A minibinder for a Prevotellaceae DUF2141 domain-containing protein

The target, a DUF2141 domain-containing protein from Prevotellaceae (possibly one domain of it), has this sequence: MKKIMLSATLLMLFSCATFAQNLEITISGIRNSKGKILLMIESDNLKTPNKYMSEITGKSCNFVLNNIQEGTYKISAFHDENGNYEIDKDEKGIPTEGFILKTIKINKTDLVSKKDTKIDTKLFYPKTAE

The starting binder, 82 residues long, has this sequence: PFEVERIFRTAKDDDEAMERLFNLLARLIKFASDDETIETIRAVAREAKRNGLPDNFRMLISLFSGFSPRVRREIRRILAGQ

Predicted starting complex, target first:
């Protein structure tokens, strides 16, 4: 009988770890279907940046991050049109690919509400060098 | 410095502010002296902090590799002071 209570306690600990808020990121304004969208998320509570990739099937793409903790998140993405995994720059060192930059803060009150955090942003394409 | 303050005051959202700042930084690389560039970047850092966007500015300026070594040293100093 007492061993059953210990098993239930362990299950409750695992169940608590699975309940977390999601972060949804929708990137719109994709000009063409060449290459991919690369996204990076940095935070003090991440040992290394989290990196994501999306194929391009339309004018927008969606990223969903599960189990978001409280903290400040730095989100960057770019349209890697030639597949080199780097944001291309012109001969003067000025970026030429479409990109987004966002900073968000997730507080405990945001997590308690259990409502997903949604970010809708549009790629900014710099004027081509030339 | 009033051009930079105007960007933050008149942009409809943070995305427009960052786009206009991007274009400003590109113009500095193309057309400005090191002294003009440094003064402008100091103003951008100050206004970004005042408007709650210091990390956005840090991410934005890090995309560029076209600043001179002297300007890059000043950028590092400015970012260390945030």

The site spans strands and loops of the target. The strands supply Lys74, Phe99, Leu101, Lys102 and Thr103, while the loops supply the stretch from Lys89 to Pro95, along with Phe124 and Pro126. The binder meets them with helix 2, helix 4 and the loop after helix 4. All structures and outcomes here are computed predictions rather than laboratory measurements. Each candidate carries one or more swaps in the binder and is compared with the parent, the best design up to that point.

The binder's Met59, on helix 4, rests against the target's Lys74 and Leu101. Is M59W expected to be affinity-enhancing or affinity-reducing? It is expected to be reducing, so Met59 stays. The tryptophan touches the target's Ser76, Phe99 and Leu101 but leaves Lys74, and the binder's Leu60 loses Leu101 as its Asn56 picks that residue up. A rigid double ring probably disturbs neighbouring side chains where a flexible methionine fits among them.

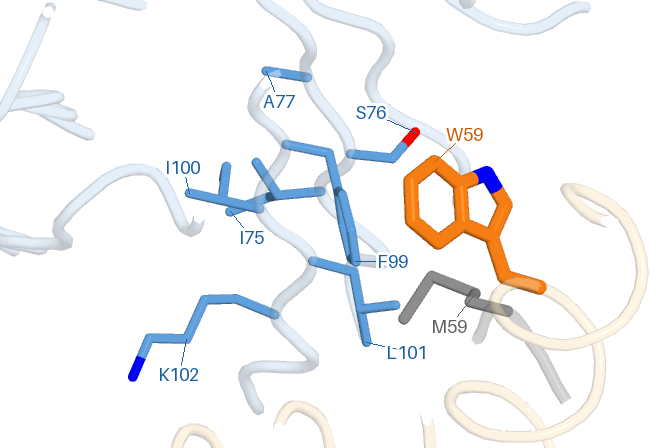
Close-up of M59W with the old side chain in gray, the new one in orange and target residues, including Ser76, Phe99 and Leu101, in blue. Throughout, dashed lines are the polar contacts of just the one model drawn; the text counts only contacts that most of the models share.

Asn56, on the same binder helix, hydrogen-bonds to the target's Thr103. What would you expect N56L to do to the strength of binding, if anything? The prediction is that it strengthens it, and this candidate becomes the parent. Leucine gives up the hydrogen bond to lie against the target's Leu101, and the binder's Met18 gains contact with the target's Phe99. Covering this hydrophobic surface seems to be worth more than a polar bond that water can also supply.

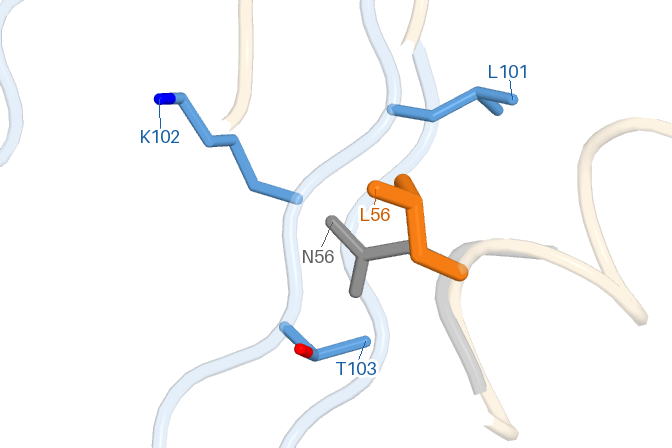
Close-up of N56L with the target's Leu101, Lys102 and Thr103.

The binder's Lys30, on helix 2, leans on the target's Ile94. How would K30R change the binder's predicted engagement with the target? It leaves engagement about the same, and the parent is kept. Arginine still touches Ile94 and adds a salt bridge to the target's Asp90, while the binder's Ser65 meets the target's Lys89. The new charge pair may gain little because both partners are already well solvated when apart.

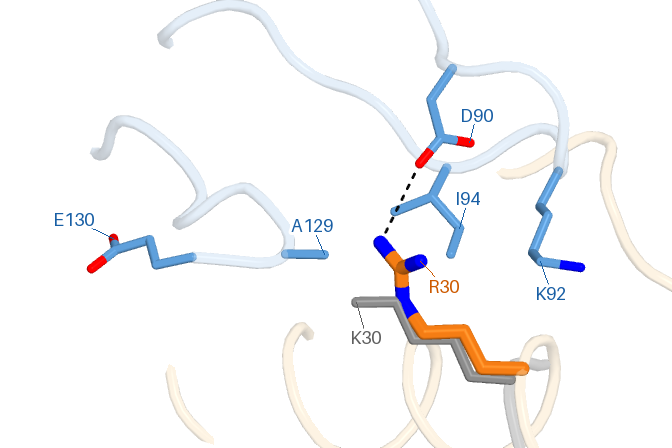
Close-up of K30R with the target's Asp90, Lys92 and Ile94.

The binder's Ala26, on helix 2, touches the target's Ile94. Its Leu63, on helix 4, sits against the target's Phe99 and Leu101 and makes a backbone hydrogen bond to Lys89. In the model, do A26V and L63R together weaken binding? Yes, they do, and neither is kept. Val26 still touches Ile94, though the binder's Lys30 no longer does. Arg63 keeps the backbone bond but trades Phe99 and Leu101 for the target's Ile87. Bringing a charge to a hydrophobic patch is a plausible cost, but the valine may contribute too.

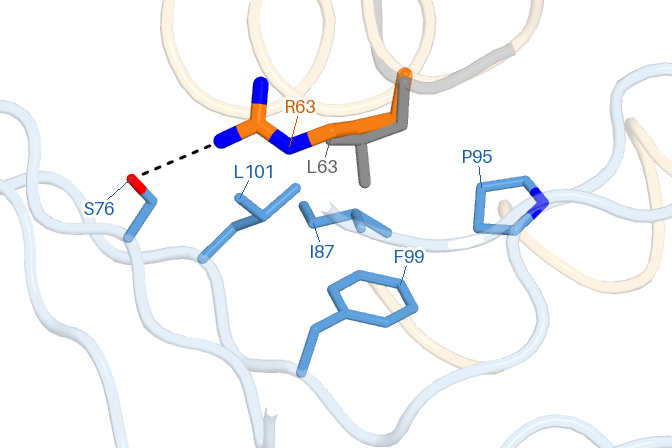
Close-up of L63R with the target's Ile87, Phe99 and Leu101.

Phe22, on the binder's helix 2, nestles among the target's Ile94, Pro95, Phe99, Phe124 and Pro126. Is complex formation predicted to be favoured or disfavoured by F22E? It is strongly disfavoured, and the swap is dropped. The candidate cannot be placed reliably on the target, so there are no new contacts to read. Glutamate would remove the ring and bury a negative charge among nonpolar side chains, which likely explains the loss.

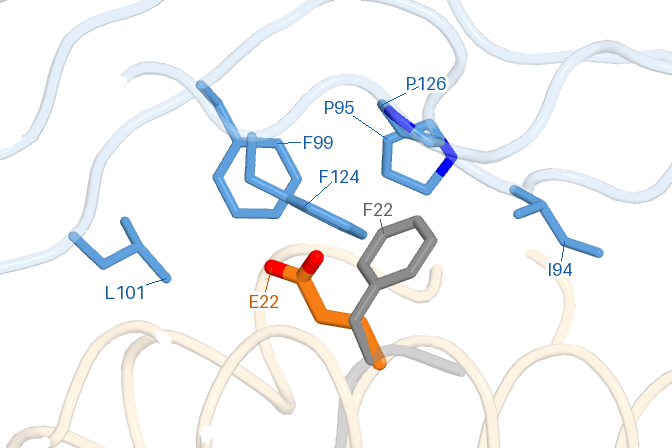
Close-up of F22E, overlaid on the parent's pose, with the target's Ile94, Pro95, Phe99, Phe124 and Pro126.

In the parent, Phe22 occupies that hydrophobic pocket, Met59 touches the target's Lys74 and Leu101, and Leu63 touches the target's Phe99 and Leu101. Is the binder predicted to bind better with F22I, M59E and L63I? No, far worse, so the parent stays. Ile22 no longer reaches the target's Ile94 or Pro95. Glu59 forms a salt bridge with Lys74, but leaves Leu101 and comes close to the like charge of the target's Glu42. Ile63 keeps the old contacts and adds the target's Ile87 and Pro95. An underfilled pocket and charge repulsion are both plausible causes, and this candidate cannot separate them.

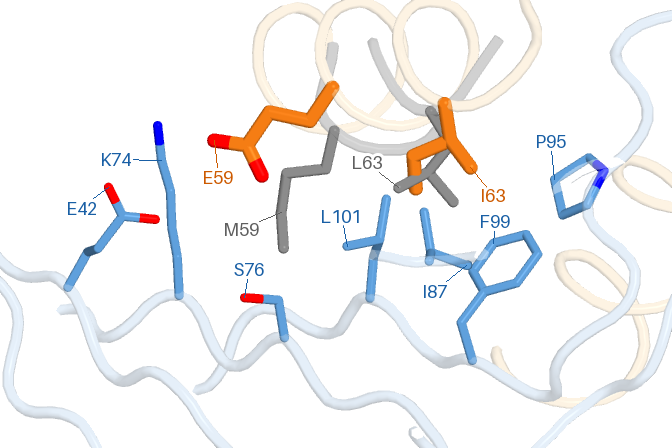
Close-up of L63I and M59E with the target's Glu42, Lys74, Ile87, Phe99 and Leu101.

The binder's Phe64, in the loop after helix 4, covers the target's Ile94 and Pro95. Is F64H expected to raise or lower affinity? It is expected to lower it sharply, and Phe64 is retained. Histidine finds no lasting partner and the binder shifts, its Asp55 moving from the target's Lys74 to Lys102 and Thr103. The smaller, more polar ring apparently cannot hold the target's loop as phenylalanine does.

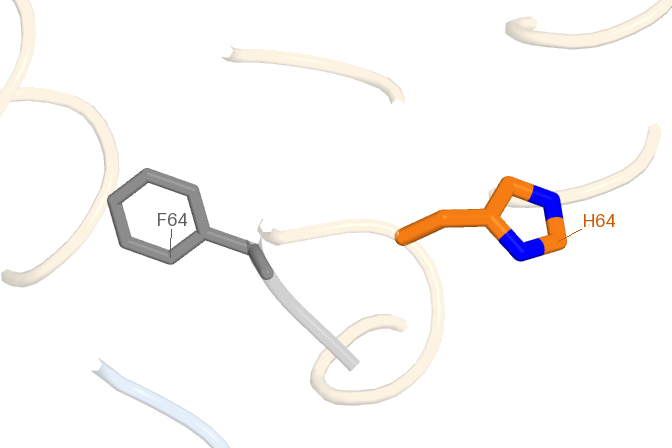
Close-up of F64H, with the parent overlaid on the candidate's pose and no target residues drawn.

The binder's Asp15, on helix 2, forms a salt bridge with the target's Lys102 and a hydrogen bond to Thr121. Its Ala26 touches the target's Ile94, and its Phe64 touches both Ile94 and Pro95. What might D15S, A26L and F64W do to the strength of binding? They are predicted to weaken it greatly, and all are discarded. No dependable arrangement of the complex emerges. Serine removes a charge while the other swaps add bulk around Ile94, and any of these could be responsible.

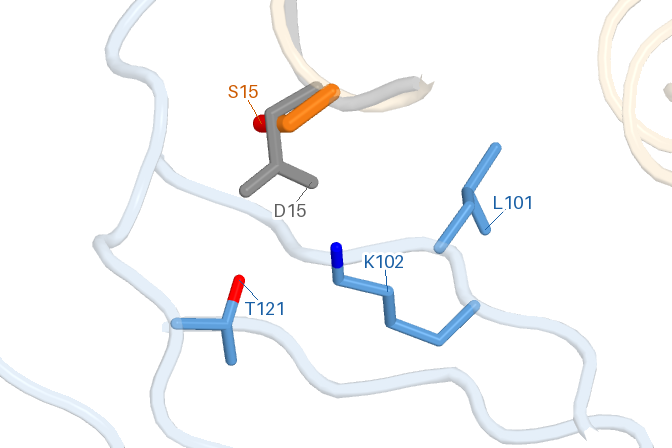
Close-up of D15S, overlaid on the parent's pose, with the target's Leu101, Lys102 and Thr121.

The parent's Leu56 lies against the target's Leu101. How would L56H change engagement with the target? It weakens the predicted engagement, so leucine stays. Histidine leaves Leu101 for the target's Lys102 and Thr103, hydrogen-bonding to the latter, and the binder's Met18 loses the target's Phe99. Taken with the original asparagine, this suggests that position 56 gains more from nonpolar contact with Leu101 than from bonds to Thr103.

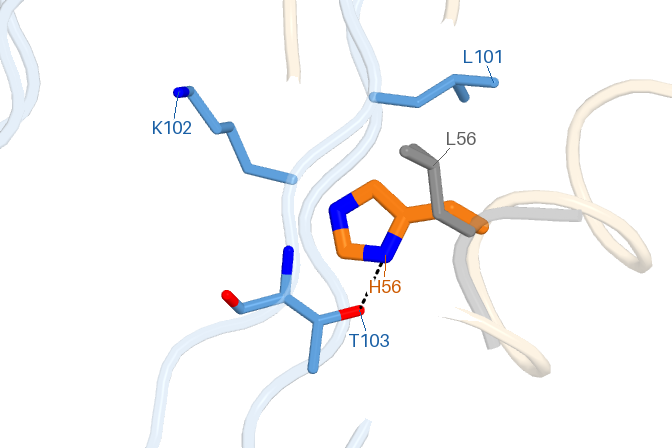
Close-up of L56H with the target's Leu101, Lys102 and Thr103.

The methyl group of the binder's Ala26 meets the target's Ile94. Does A26S weaken modelled binding? No, binding looks about the same, and the parent is unchanged. Serine keeps the Ile94 contact, probably because it is nearly the size of alanine and its hydroxyl can be accommodated.

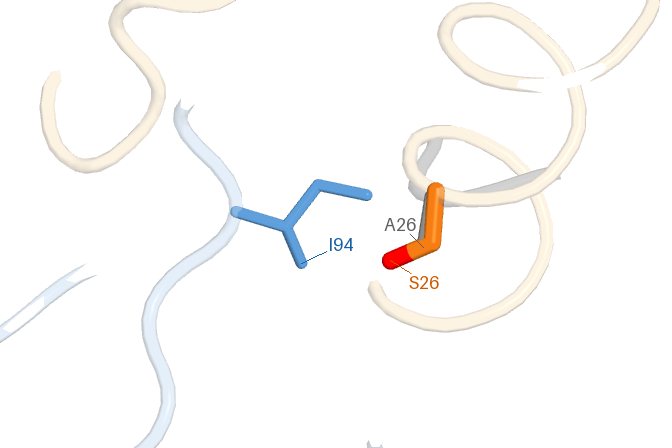
Close-up of A26S with the target's Ile94.

Gly66, in the binder's loop after helix 4, only grazes the target's Lys92 and Gly93. Does the model favour or disfavour complex formation with G66A? It strongly disfavours it, and glycine is kept. Alanine presses on Gly93 and the binder shifts, with its Asp55 again leaving the target's Lys74 for Lys102 and Thr103. There may be no room for a methyl group, or the loop may need a backbone shape that glycine adopts most easily.

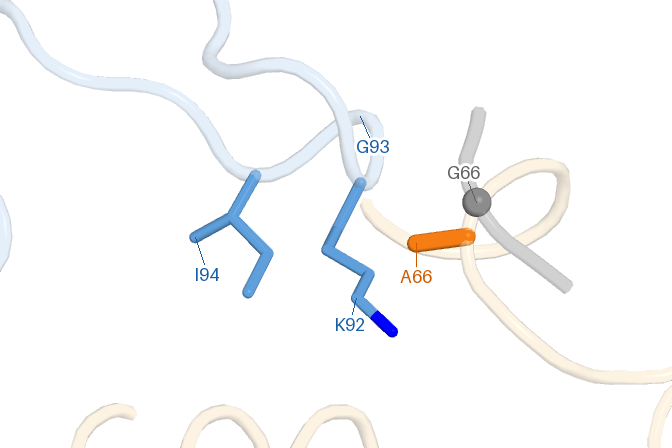
Close-up of G66A with the target's Lys92, Gly93 and Ile94.

The binder's Phe22 sits in the hydrophobic pocket, its Lys30 touches the target's Ile94, and its Ser65, in the loop, shares a backbone-to-backbone hydrogen bond with the target's Gly93. Would you expect better binding with F22L, K30R and S65L? No, the prediction is far worse, and none is carried forward. The model settles on no trustworthy binding position. Since K30R alone makes little difference, suspicion falls on the loss of the ring at 22, the added bulk at 65, or both.

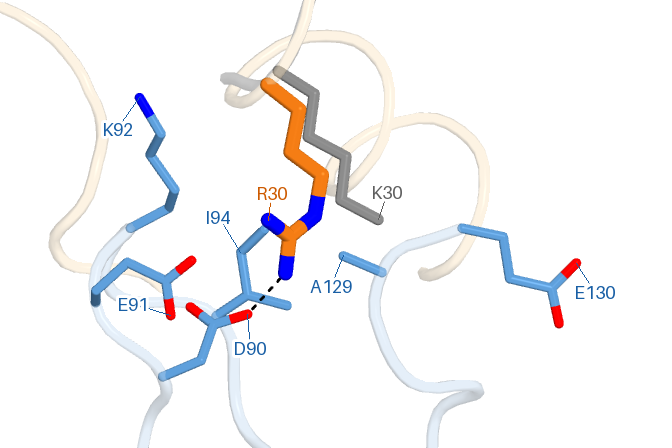
Close-up of K30R with the target's Asp90, Ile94 and Glu130.

Ile29, on the binder's helix 2, rests on the target's Ile94. Is I29F expected to enhance or reduce affinity? It is expected to reduce it greatly, so Ile29 stays. The ring spreads over the target's Lys92, Gly93 and Ile94, but on helix 4 the binder's Leu56 and Leu60 lose the target's Leu101 and Phe99, respectively. Extra bulk against the loop may lever the binder away from the strands.

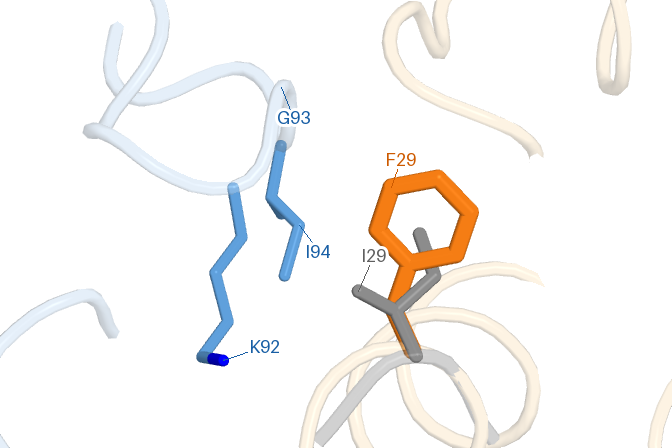
Close-up of I29F with the target's Lys92, Gly93 and Ile94.

Along the binder's helix 2, Ala17 has no consistent contact with the target, Met18 touches the target's Phe99, and Lys30 touches its Ile94. What would you expect from A17V, M18V and K30R together? They are predicted to strengthen binding, and this candidate becomes the parent. Val17 stays clear of the target, while Val18 touches both Phe99 and Leu101. Arg30 keeps Ile94 and pairs with the target's Asp90 and Glu130, although the binder's Asp55 loses its salt bridge to the target's Lys74. A snugger fit at 18 is plausible given that K30R alone is neutral, but neither valine is tested separately.

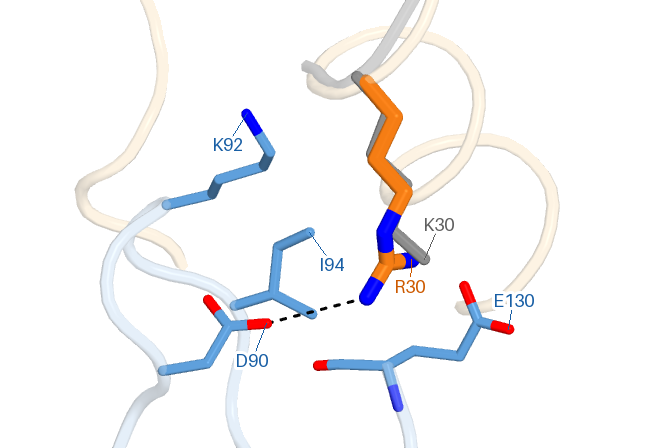
Close-up of K30R with the target's Asp90, Lys92, Ile94 and Glu130.

In this parent, Asp14 on helix 2 just brushes the target's Lys102, Leu56 touches the target's Leu101, Lys102 and Thr103, and Phe64 covers the target's Ile94 and Pro95. How would D14E, L56N and F64N change engagement? They greatly weaken the predicted engagement, and the parent stands. Glu14 reaches Lys102 and hydrogen-bonds to the backbone of Thr103, but both asparagines make only glancing contact, and the binder's Val18 loses the target's Phe99. This fits the earlier results with polar side chains at 56 and 64, though each swap's share is unknown.

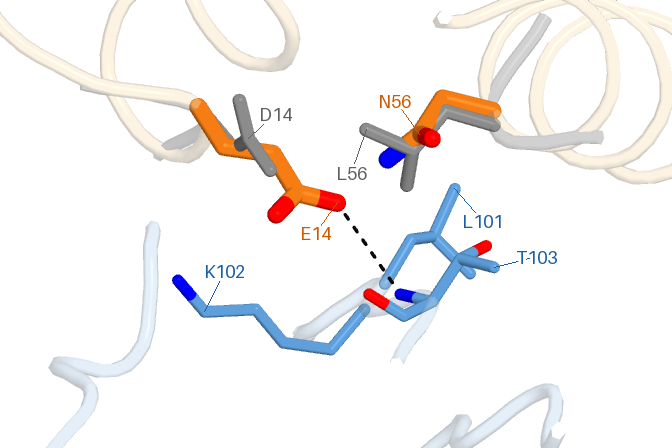
Close-up of L56N and D14E with the target's Leu101, Lys102 and Thr103.

The binder's Pro1, at the start of the chain, makes no regular contact with the target, and its Asn23, on helix 2, only skims the target's Phe124. Are P1S and N23D predicted to favour or disfavour complex formation? They favour it, and both are kept. Ser1 remains away from the target and Asp23 still only skims Phe124, so the contacts do not explain the gain.

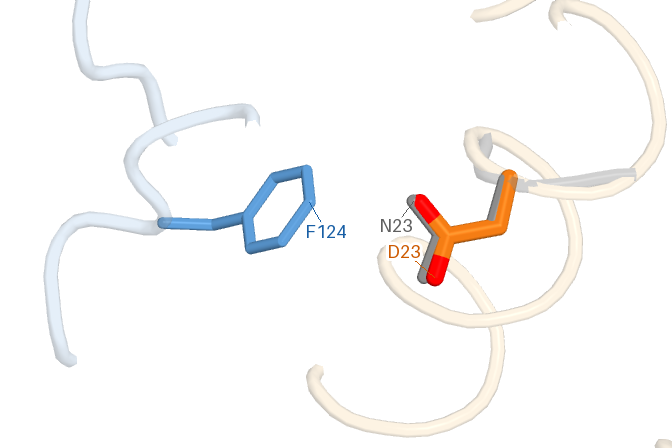
Close-up of N23D with the target's Phe124.

That candidate is the best design overall, carrying P1S, A17V, M18V, N23D, K30R and N56L. It has a confidently modelled interface and is predicted to bind far better than the starting design.

Its sequence is: SFEVERIFRTAKDDDEVVERLFDLLARLIRFASDDETIETIRAVAREAKRNGLPDLFRMLISLFSGFSPRVRREIRRILAGQ

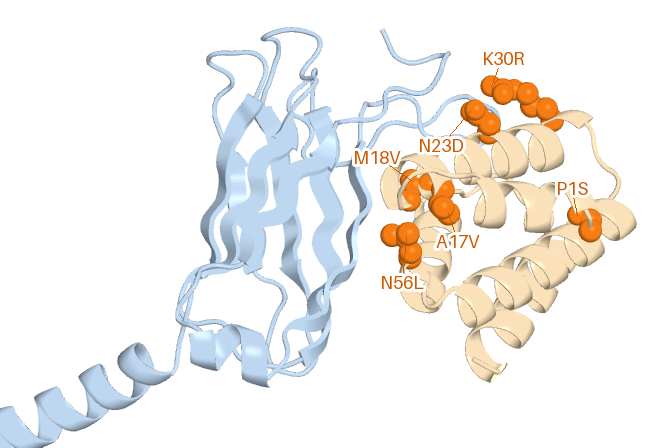
The final complex, with the target in pale blue, the binder in pale orange and the side chains that differ from the start as orange spheres.

The predictions favour a binder that covers this target's hydrophobic surface with closely fitted side chains. Phenylalanine at binder position 22 fills the pocket formed by the target's Ile94, Pro95, Phe99, Phe124 and Pro126, and phenylalanine at 64 covers Ile94 and Pro95. Over the target's Phe99 and Leu101, the preferred design uses aliphatic side chains: the binder's Val18, Leu56, Met59, Leu60 and Leu63. Near the target's Gly93 and Ile94, the predictions favour isoleucine at binder position 29 and glycine at 66, accept alanine or serine at 26, and retain the backbone bond from Ser65.

Around this core, the binder's Asp15, Arg30 and Asp55 pair with the target's Lys102, Asp90 and Lys74, though adding the Asp90 bridge alone brings no clear predicted gain. The changes to avoid, by these predictions, are a charge at 22, polar side chains at 56 or 64, large rings at 29 or 59, and even a methyl group at 66.